Designing an antibody against a bacterial Ig-like domain

The starting design was an antibody Fv that the model could not seat with confidence on its target, a bacterial Ig-like domain-containing protein from Romboutsia weinsteinii. All structures and effects described here were computed, not measured. Residues are numbered sequentially along each chain, not by an antibody convention.

Target: MYISEKSYLLGDKKITINIKNNTSEELYYGEAYEIEYLKNNIWYEVPFTDDASFTDIGIILGPNKTNTHEISLDNININLKKGKYRIIKQVGDAMLAAEFKLK

Starting design: VH: EVKLEESGGGLVQPGGSLKLSCAASGFNINKYAMSWVRQTPDKRLELVAATSKNGKNKYYPDSVKGRFTISRDRAKNTLYLQMSSLKSEDTAMYYCTRIANTPSRRLDYWGQGTLVTVSA VL: DIVMTQSQKFMSTSVGDRVTVTCKASQNIRFYLAWYQQKPGQSPKGLIYSASRHFSGVPDRFIGSGSGTDFTLTISNVQSGDLAEYFCQQAYSQPYTFGAGTKLELK

The predicted pose of the binder on its target:
């Protein structure tokens, strides 16, 4: 999993993630993700705001295919600061991460 | 602010029934999996009921299966635990909990609890 | 059901010490492990999720580690406010299950 830009500006509302299936099998995953920020070499949760939630939709990712998703930063419970973040998704049995900076 | 407030606990005789309520505020209960966790006097924690956000899947440990039923009122933003055939072993503090909508599936919010005492 | 075992019910410590609380799962639960802290008269509070990641606001002296079946919570530089009971919990499959708890007491 990778993010389209290495860094974004504070105030940017969306980031784009790309998930490539490098296996020969179909992979299944949902809309759910975690966002975390790095502080003192420890990853901390970034809580979602109010009613932010994910549907129960299952997403299929075929062999050697790439799915692209936009993630809204407006759904975050706290004001984001400059720094290093990551998106965590479970895809099949794998937990994938992609890092990005806010500057 | 996310808040969970339990009510409906009390003293009940063995074999009796009791219905616990959990009023949720600051979020829509219909968007989350929810659970009830009890703490017995020896401080052990046990999840006694869980329900998926659409209500189609419900989970109970063997200790309460067939006696406890989890449900929700979507319009009232309220979770329930119907307890029947109560035993002295069911004496505990009952917590309402929210299950995070993320891959970690952590219990991210807990209420203050409501006490259930089952005694002759 | 998955049995979670915390082999030490009590641990004695002093302010400033380093302590390690252990938790063992009866089957491979990968990283689906959380730690909760409970102080007297309070509800449990989230401390660590996914074995090693912090709930918001948790001090960095709390360190979760492990995967599979063997997990630890290490508390460096113990503070008086850390004297509480600690529960591990698996989030691998329903019904979710808890360890019996480890109470951290002042020597």

In trial 1, heavy-chain Tyr32→Phe/light-chain Phe55→Leu raised predicted binding. A defined pose emerged, with Phe32 of CDR-H1 against target Ser53 and Leu55 of CDR-L2 grazing target Tyr44 and Glu45. With no reliable earlier pose to compare, the cause was unclear. This variant became the baseline.

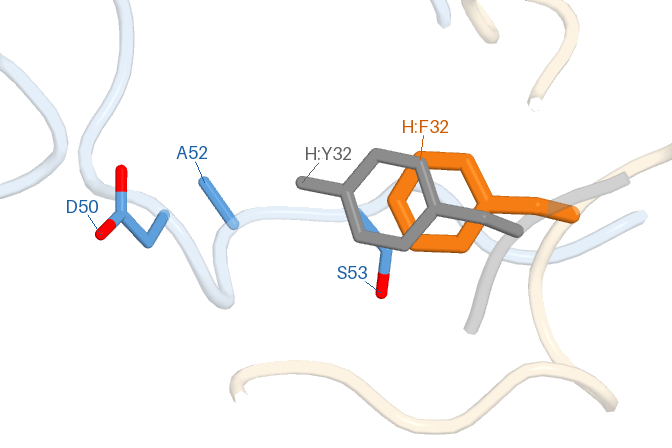
Heavy-chain Tyr32→Phe (old side chain gray, new orange) beside target Asp50, Ala52 and Ser53 (blue). The close-ups each come from a single predicted structure, whose polar contacts are dashed; the text follows the consensus of the predictions, so the two can differ.

In trial 2, the heavy-chain Phe32→Thr/Ser104→Gly/light-chain Arg53→Lys/Ser56→Asp variant lost much of its predicted affinity. No reliable pose remained. In the baseline, Ser104 had hydrogen-bonded to target Glu34 and Arg53 had formed a salt bridge with target Glu36. Asp56 may also have been unwelcome near target Glu45. The baseline stood.

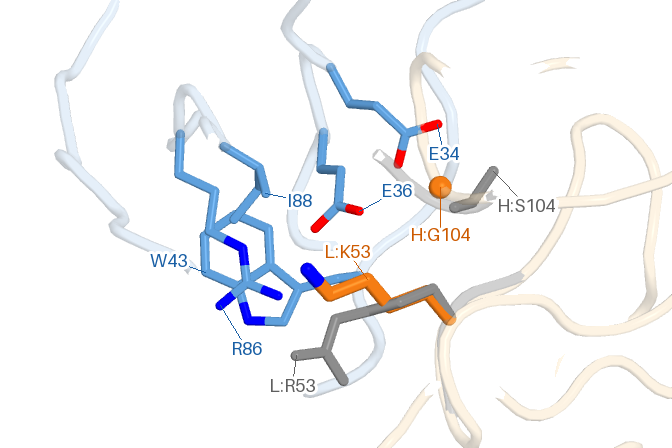
Light-chain Arg53→Lys and heavy-chain Ser104→Gly, laid onto the earlier pose, with target Glu34, Glu36 and Arg86.

Modelled binding in trial 3, after heavy-chain Phe32→Leu/Arg98→Lys/light-chain Phe31→Leu/Tyr49→His, was reduced. Framework Tyr49 had lain against target Glu34 and Glu45 and hydrogen-bonded to target Glu36, whereas the shorter histidine only brushed Glu34. Leu32 no longer packed on target Ser53, and Leu31 left target Met95. These losses plausibly added up, and the variant was dropped.

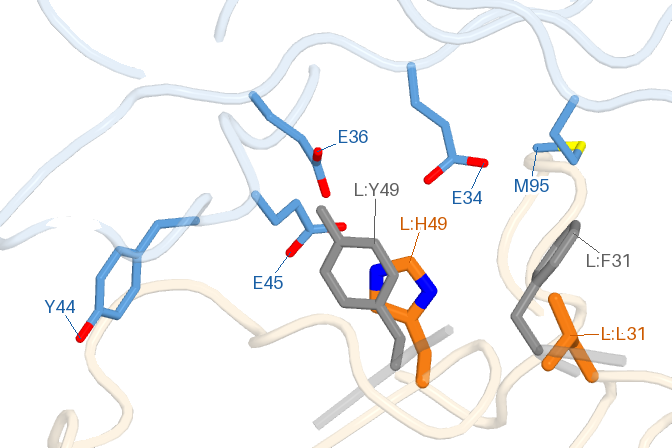
Light-chain Tyr49→His and Phe31→Leu with target Glu34, Glu36, Glu45 and Met95.

In trial 4, heavy-chain Pro103→Phe/light-chain Ser56→Asn boosted predicted affinity. Pro103 of CDR-H3 had touched target Tyr33, Glu34 and Met95. The larger phenylalanine also reached target Ala32, Ile88, Lys89 and Gln90, and its backbone hydrogen-bonded to Glu34, although neighbouring residues lost their bonds to that glutamate. Asn56 traded a backbone bond to target Glu45 for a hydrogen bond to target Tyr37. Either change could have helped, and both entered the baseline.

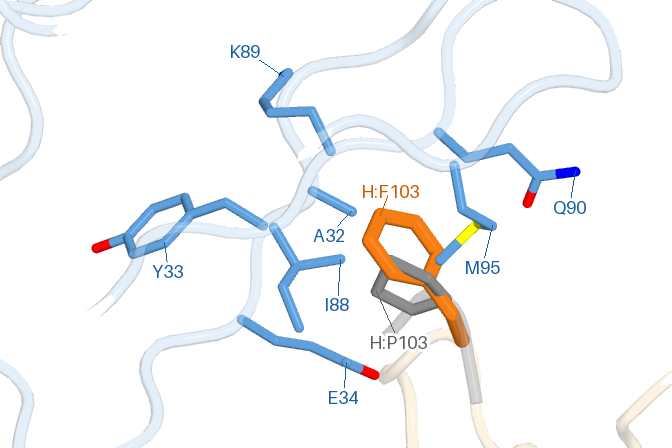
Heavy-chain Pro103→Phe among target Tyr33, Glu34, Ile88, Gln90 and Met95.

For heavy-chain Phe32→Leu/light-chain Arg53→Gly in trial 5, the model expected binding to fall. Glycine, lacking a side chain, gave up the salt bridge to target Glu36. Leu32 lost even the light contact that phenylalanine had with the target's Asp50–Ala52 loop, and heavy-chain Asn28, Lys31 and Arg98 lost their bonds to it. Neither mutation was kept.

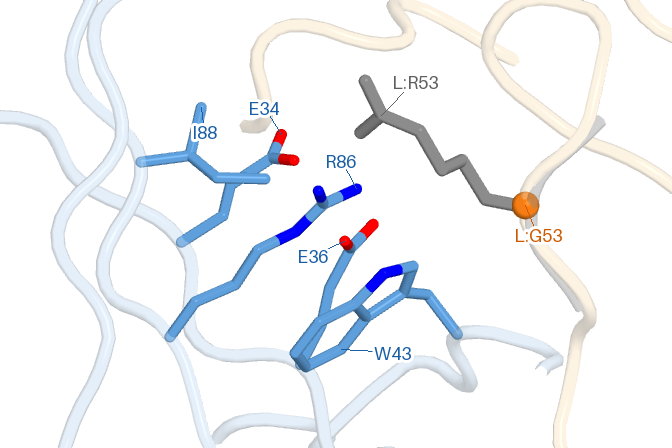
Light-chain Arg53→Gly near target Glu36, Trp43 and Arg86.

In trial 6, the heavy-chain Lys53→Arg/Asn101→Ser/Asp108→Lys/light-chain Tyr32→Lys variant gained predicted affinity and became the baseline. Arg53 of CDR-H2 exchanged a salt bridge with target Asp56 for a hydrogen bond to the backbone of target Phe54, and heavy-chain Phe32 settled against target Ala52 and Ser53. The other new side chains touched only lightly. The added positive charge may have suited this acidic surface.

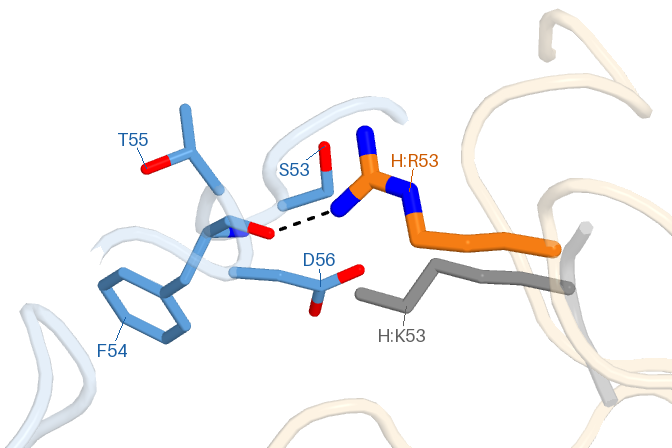
Heavy-chain Lys53→Arg beside target Phe54 and Asp56.

Computed binding in trial 7, after heavy-chain Phe32→Asn/Ser104→Ala, was weaker. The small, polar asparagine abandoned the ring's packing against target Asp51, Ala52 and Ser53, while position 104 skimmed target Glu34 both before and after. Heavy-chain Phe103 also lost its backbone bond to Glu34. New salt bridges elsewhere apparently did not compensate, and the baseline stayed.

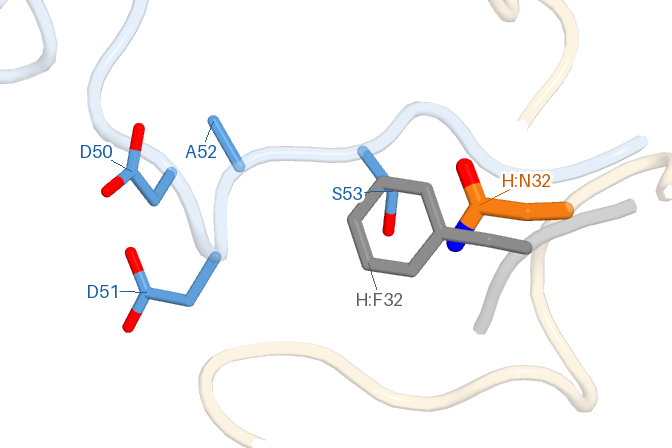
Heavy-chain Phe32→Asn beside target Asp51, Ala52 and Ser53.

In trial 8, heavy-chain Arg53→Lys/Phe103→Pro/light-chain Asn56→Ser/Tyr96→Pro left predicted affinity about the same. Proline at 103 gave up target Ile88, Lys89 and Gln90, but Lys53 bound both target Phe54 and Asp56, and heavy-chain Thr102 regained a hydrogen bond to target Glu34. Position 96 made no steady contact in either form. Gains may have offset losses, so the large ring at 103 appeared dispensable here. The baseline was retained.

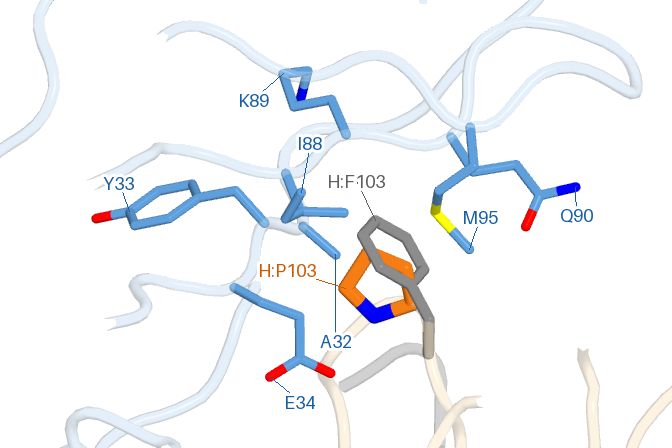
Heavy-chain Phe103→Pro with target Tyr33, Ile88, Lys89 and Gln90.

For heavy-chain Arg98→Leu/Tyr109→Trp in trial 9, the model expected a decline in binding. Both CDR-H3 residues had hydrogen-bonded to target Asp50, the arginine through that residue's backbone. Leucine's side chain cannot form such bonds, and tryptophan merely rested on the aspartate. This acidic spot probably needed polar partners, and the pair was discarded.

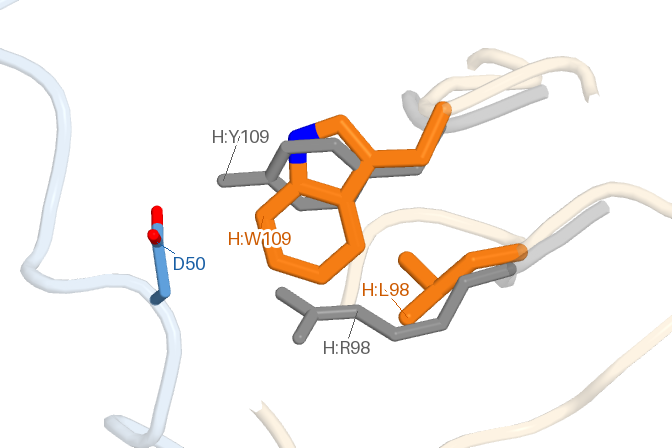
Heavy-chain Tyr109→Trp and Arg98→Leu around target Asp50.

In trial 10, the heavy-chain Phe103→Tyr/light-chain Leu55→Phe variant lost predicted affinity and was set aside. Tyrosine preserved the packing at 103 and added hydrogen bonds to the backbone of target Ala32 and Gln90, while position 55 stayed marginal. These contacts did not explain the drop, though elsewhere heavy-chain Tyr109 lost its bond to target Asp50.

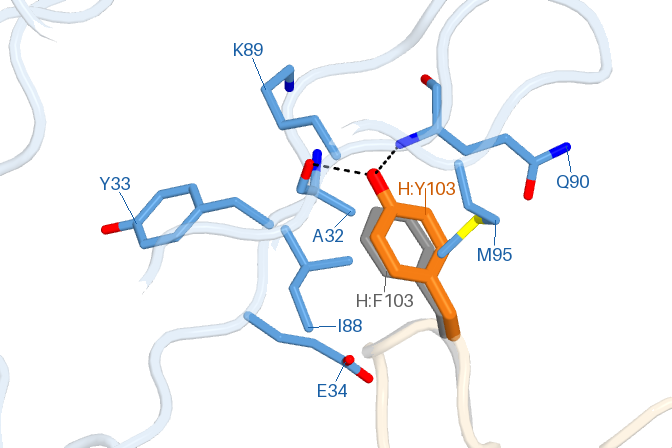
Heavy-chain Phe103→Tyr with target Ala32, Tyr33 and Gln90.

Predicted binding in trial 11, after heavy-chain Phe32→Tyr/light-chain Arg30→Thr, was reduced. Tyrosine hydrogen-bonded to the backbone of target Asp50, Asp51 and Ala52 but stopped packing on Ala52. Thr30 of CDR-L1 lost arginine's bond to the backbone of target Asp93. Burying a hydroxyl costs its bonds to water, so the new bonds may have brought little net benefit. The baseline held.

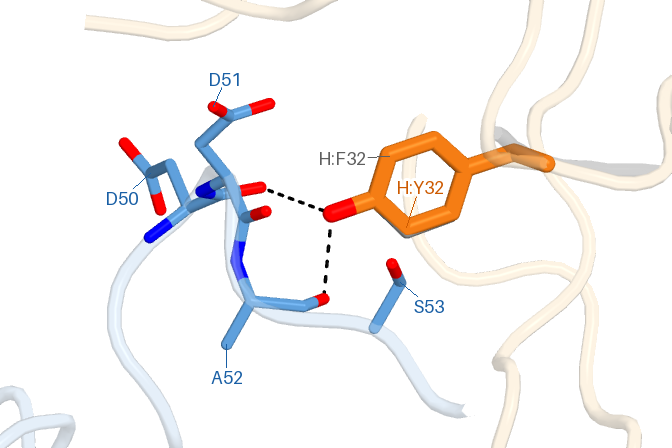
Heavy-chain Phe32→Tyr against target Asp50, Asp51, Ala52 and Ser53.

In trial 12, heavy-chain Phe32→Tyr/Arg53→Lys/Thr102→Gly/Arg106→Ser severely compromised predicted affinity. The model found no dependable pose. Thr102 had packed on target Glu34 and Phe48, and Arg106 had formed a salt bridge with target Glu45. Since Tyr32 and Lys53 had each appeared in well-defined complexes, suspicion fell on the two CDR-H3 mutations. None was carried forward.

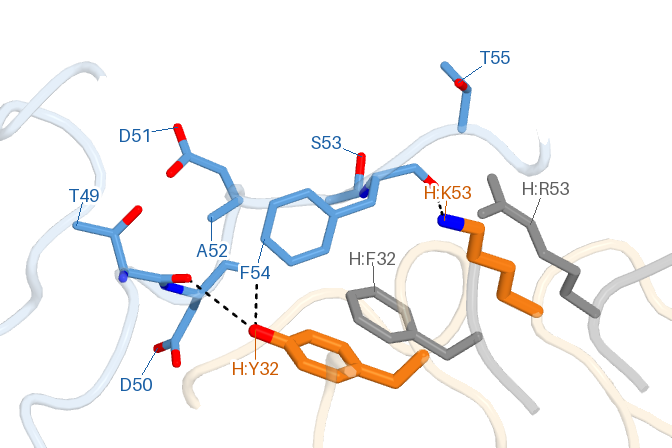
Heavy-chain Phe32→Tyr and Arg53→Lys with the target loop from Asp50 to Thr55.

For heavy-chain Phe103→Leu/light-chain Asn56→Tyr in trial 13, the model expected binding roughly to hold. Leucine reproduced phenylalanine's contacts, suggesting that an aliphatic side chain could serve there. Tyr56 replaced the hydrogen bond to target Tyr37 with packing on target Tyr37 and Ile78, and stayed against target Pro47. The baseline was unchanged.

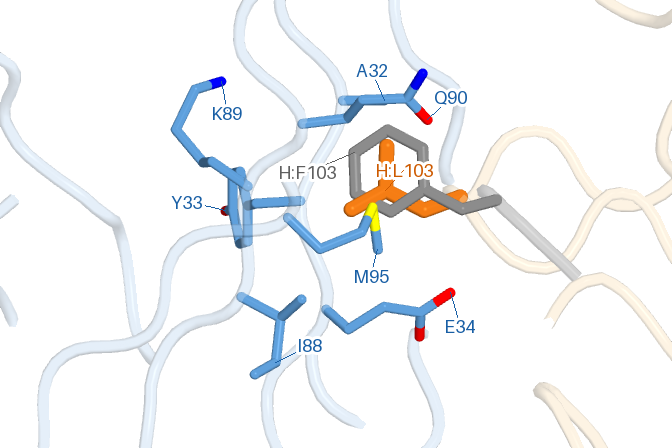
Heavy-chain Phe103→Leu among target Tyr33, Ile88, Gln90 and Met95.

In trial 14, the light-chain Phe31→Ser/Ser52→Asn variant gained predicted affinity and became the baseline. Ser31 gave up packing on target Met95, position 52 had no steady contact before or after, and light-chain Asp60 newly rested against target Asn40. These small shifts offered no clear explanation.

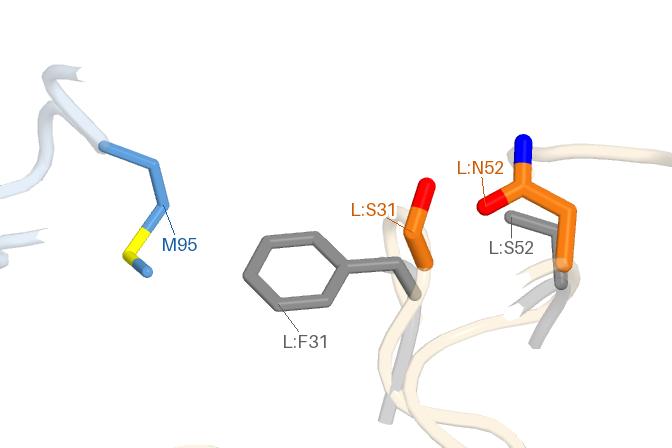
Light-chain Phe31→Ser and Ser52→Asn with target Met95.

Modelled binding in trial 15, after heavy-chain Asn28→Leu/Thr102→Ile/light-chain Tyr49→Arg/Leu55→Val, fell sharply, and no trustworthy pose survived. Asn28 had bonded through its backbone to target Asp51, Thr102 had packed on target Glu34 and Phe48, and Tyr49 had hydrogen-bonded to target Glu36 and the Glu45 backbone. Arginine's favorable charge may have been no substitute for that ring's fit, though four changes obscured the cause. The variant was dropped.

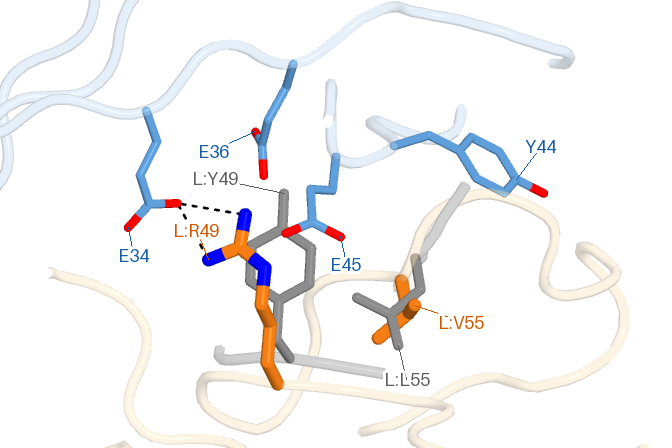
Light-chain Tyr49→Arg and Leu55→Val with target Glu36, Tyr44 and Glu45.

The best design was that of trial 14, which combined the mutations of trials 1, 4, 6 and 14. It had a confidently modelled interface and far better predicted binding than the start.

Final design: VH: EVKLEESGGGLVQPGGSLKLSCAASGFNINKFAMSWVRQTPDKRLELVAATSRNGKNKYYPDSVKGRFTISRDRAKNTLYLQMSSLKSEDTAMYYCTRIASTFSRRLKYWGQGTLVTVSA VL: DIVMTQSQKFMSTSVGDRVTVTCKASQNIRSKLAWYQQKPGQSPKGLIYSANRHLNGVPDRFIGSGSGTDFTLTISNVQSGDLAEYFCQQAYSQPYTFGAGTKLELK

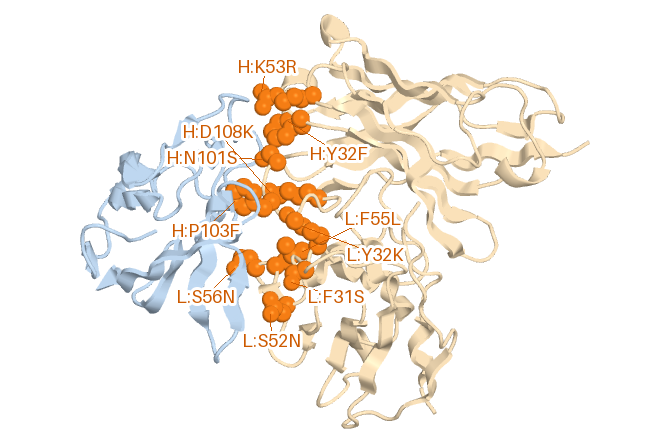
The final complex, target pale blue and binder pale orange, with side chains changed from the start as orange spheres.

The predictions favored a binder that met the target's acidic residues with basic and hydrogen-bonding groups, although no mutation was tested alone. The target's Asp50–Asp56 loop was held by heavy-chain Asn28, Lys31, Arg98 and Tyr109, with arginine or lysine at 53. Phenylalanine suited heavy-chain 32, and every variant replacing it fared worse. The patch around target Tyr33, Ile88 and Met95 accepted a nonpolar residue at heavy-chain 103, with phenylalanine and leucine covering the most.

Target Glu34, Glu36 and Glu45 were served by heavy-chain Thr102 and Arg106 and light-chain Tyr49 and Arg53. Light-chain His54 paired backbone to backbone with the target strand from Trp43 to Glu45, while light-chain 56 tolerated serine, asparagine or tyrosine. The predictions argued against replacing heavy-chain Thr102 or light-chain Tyr49, stripping arginines from the interface, or counting on an extra hydroxyl to improve a ring that already packed well.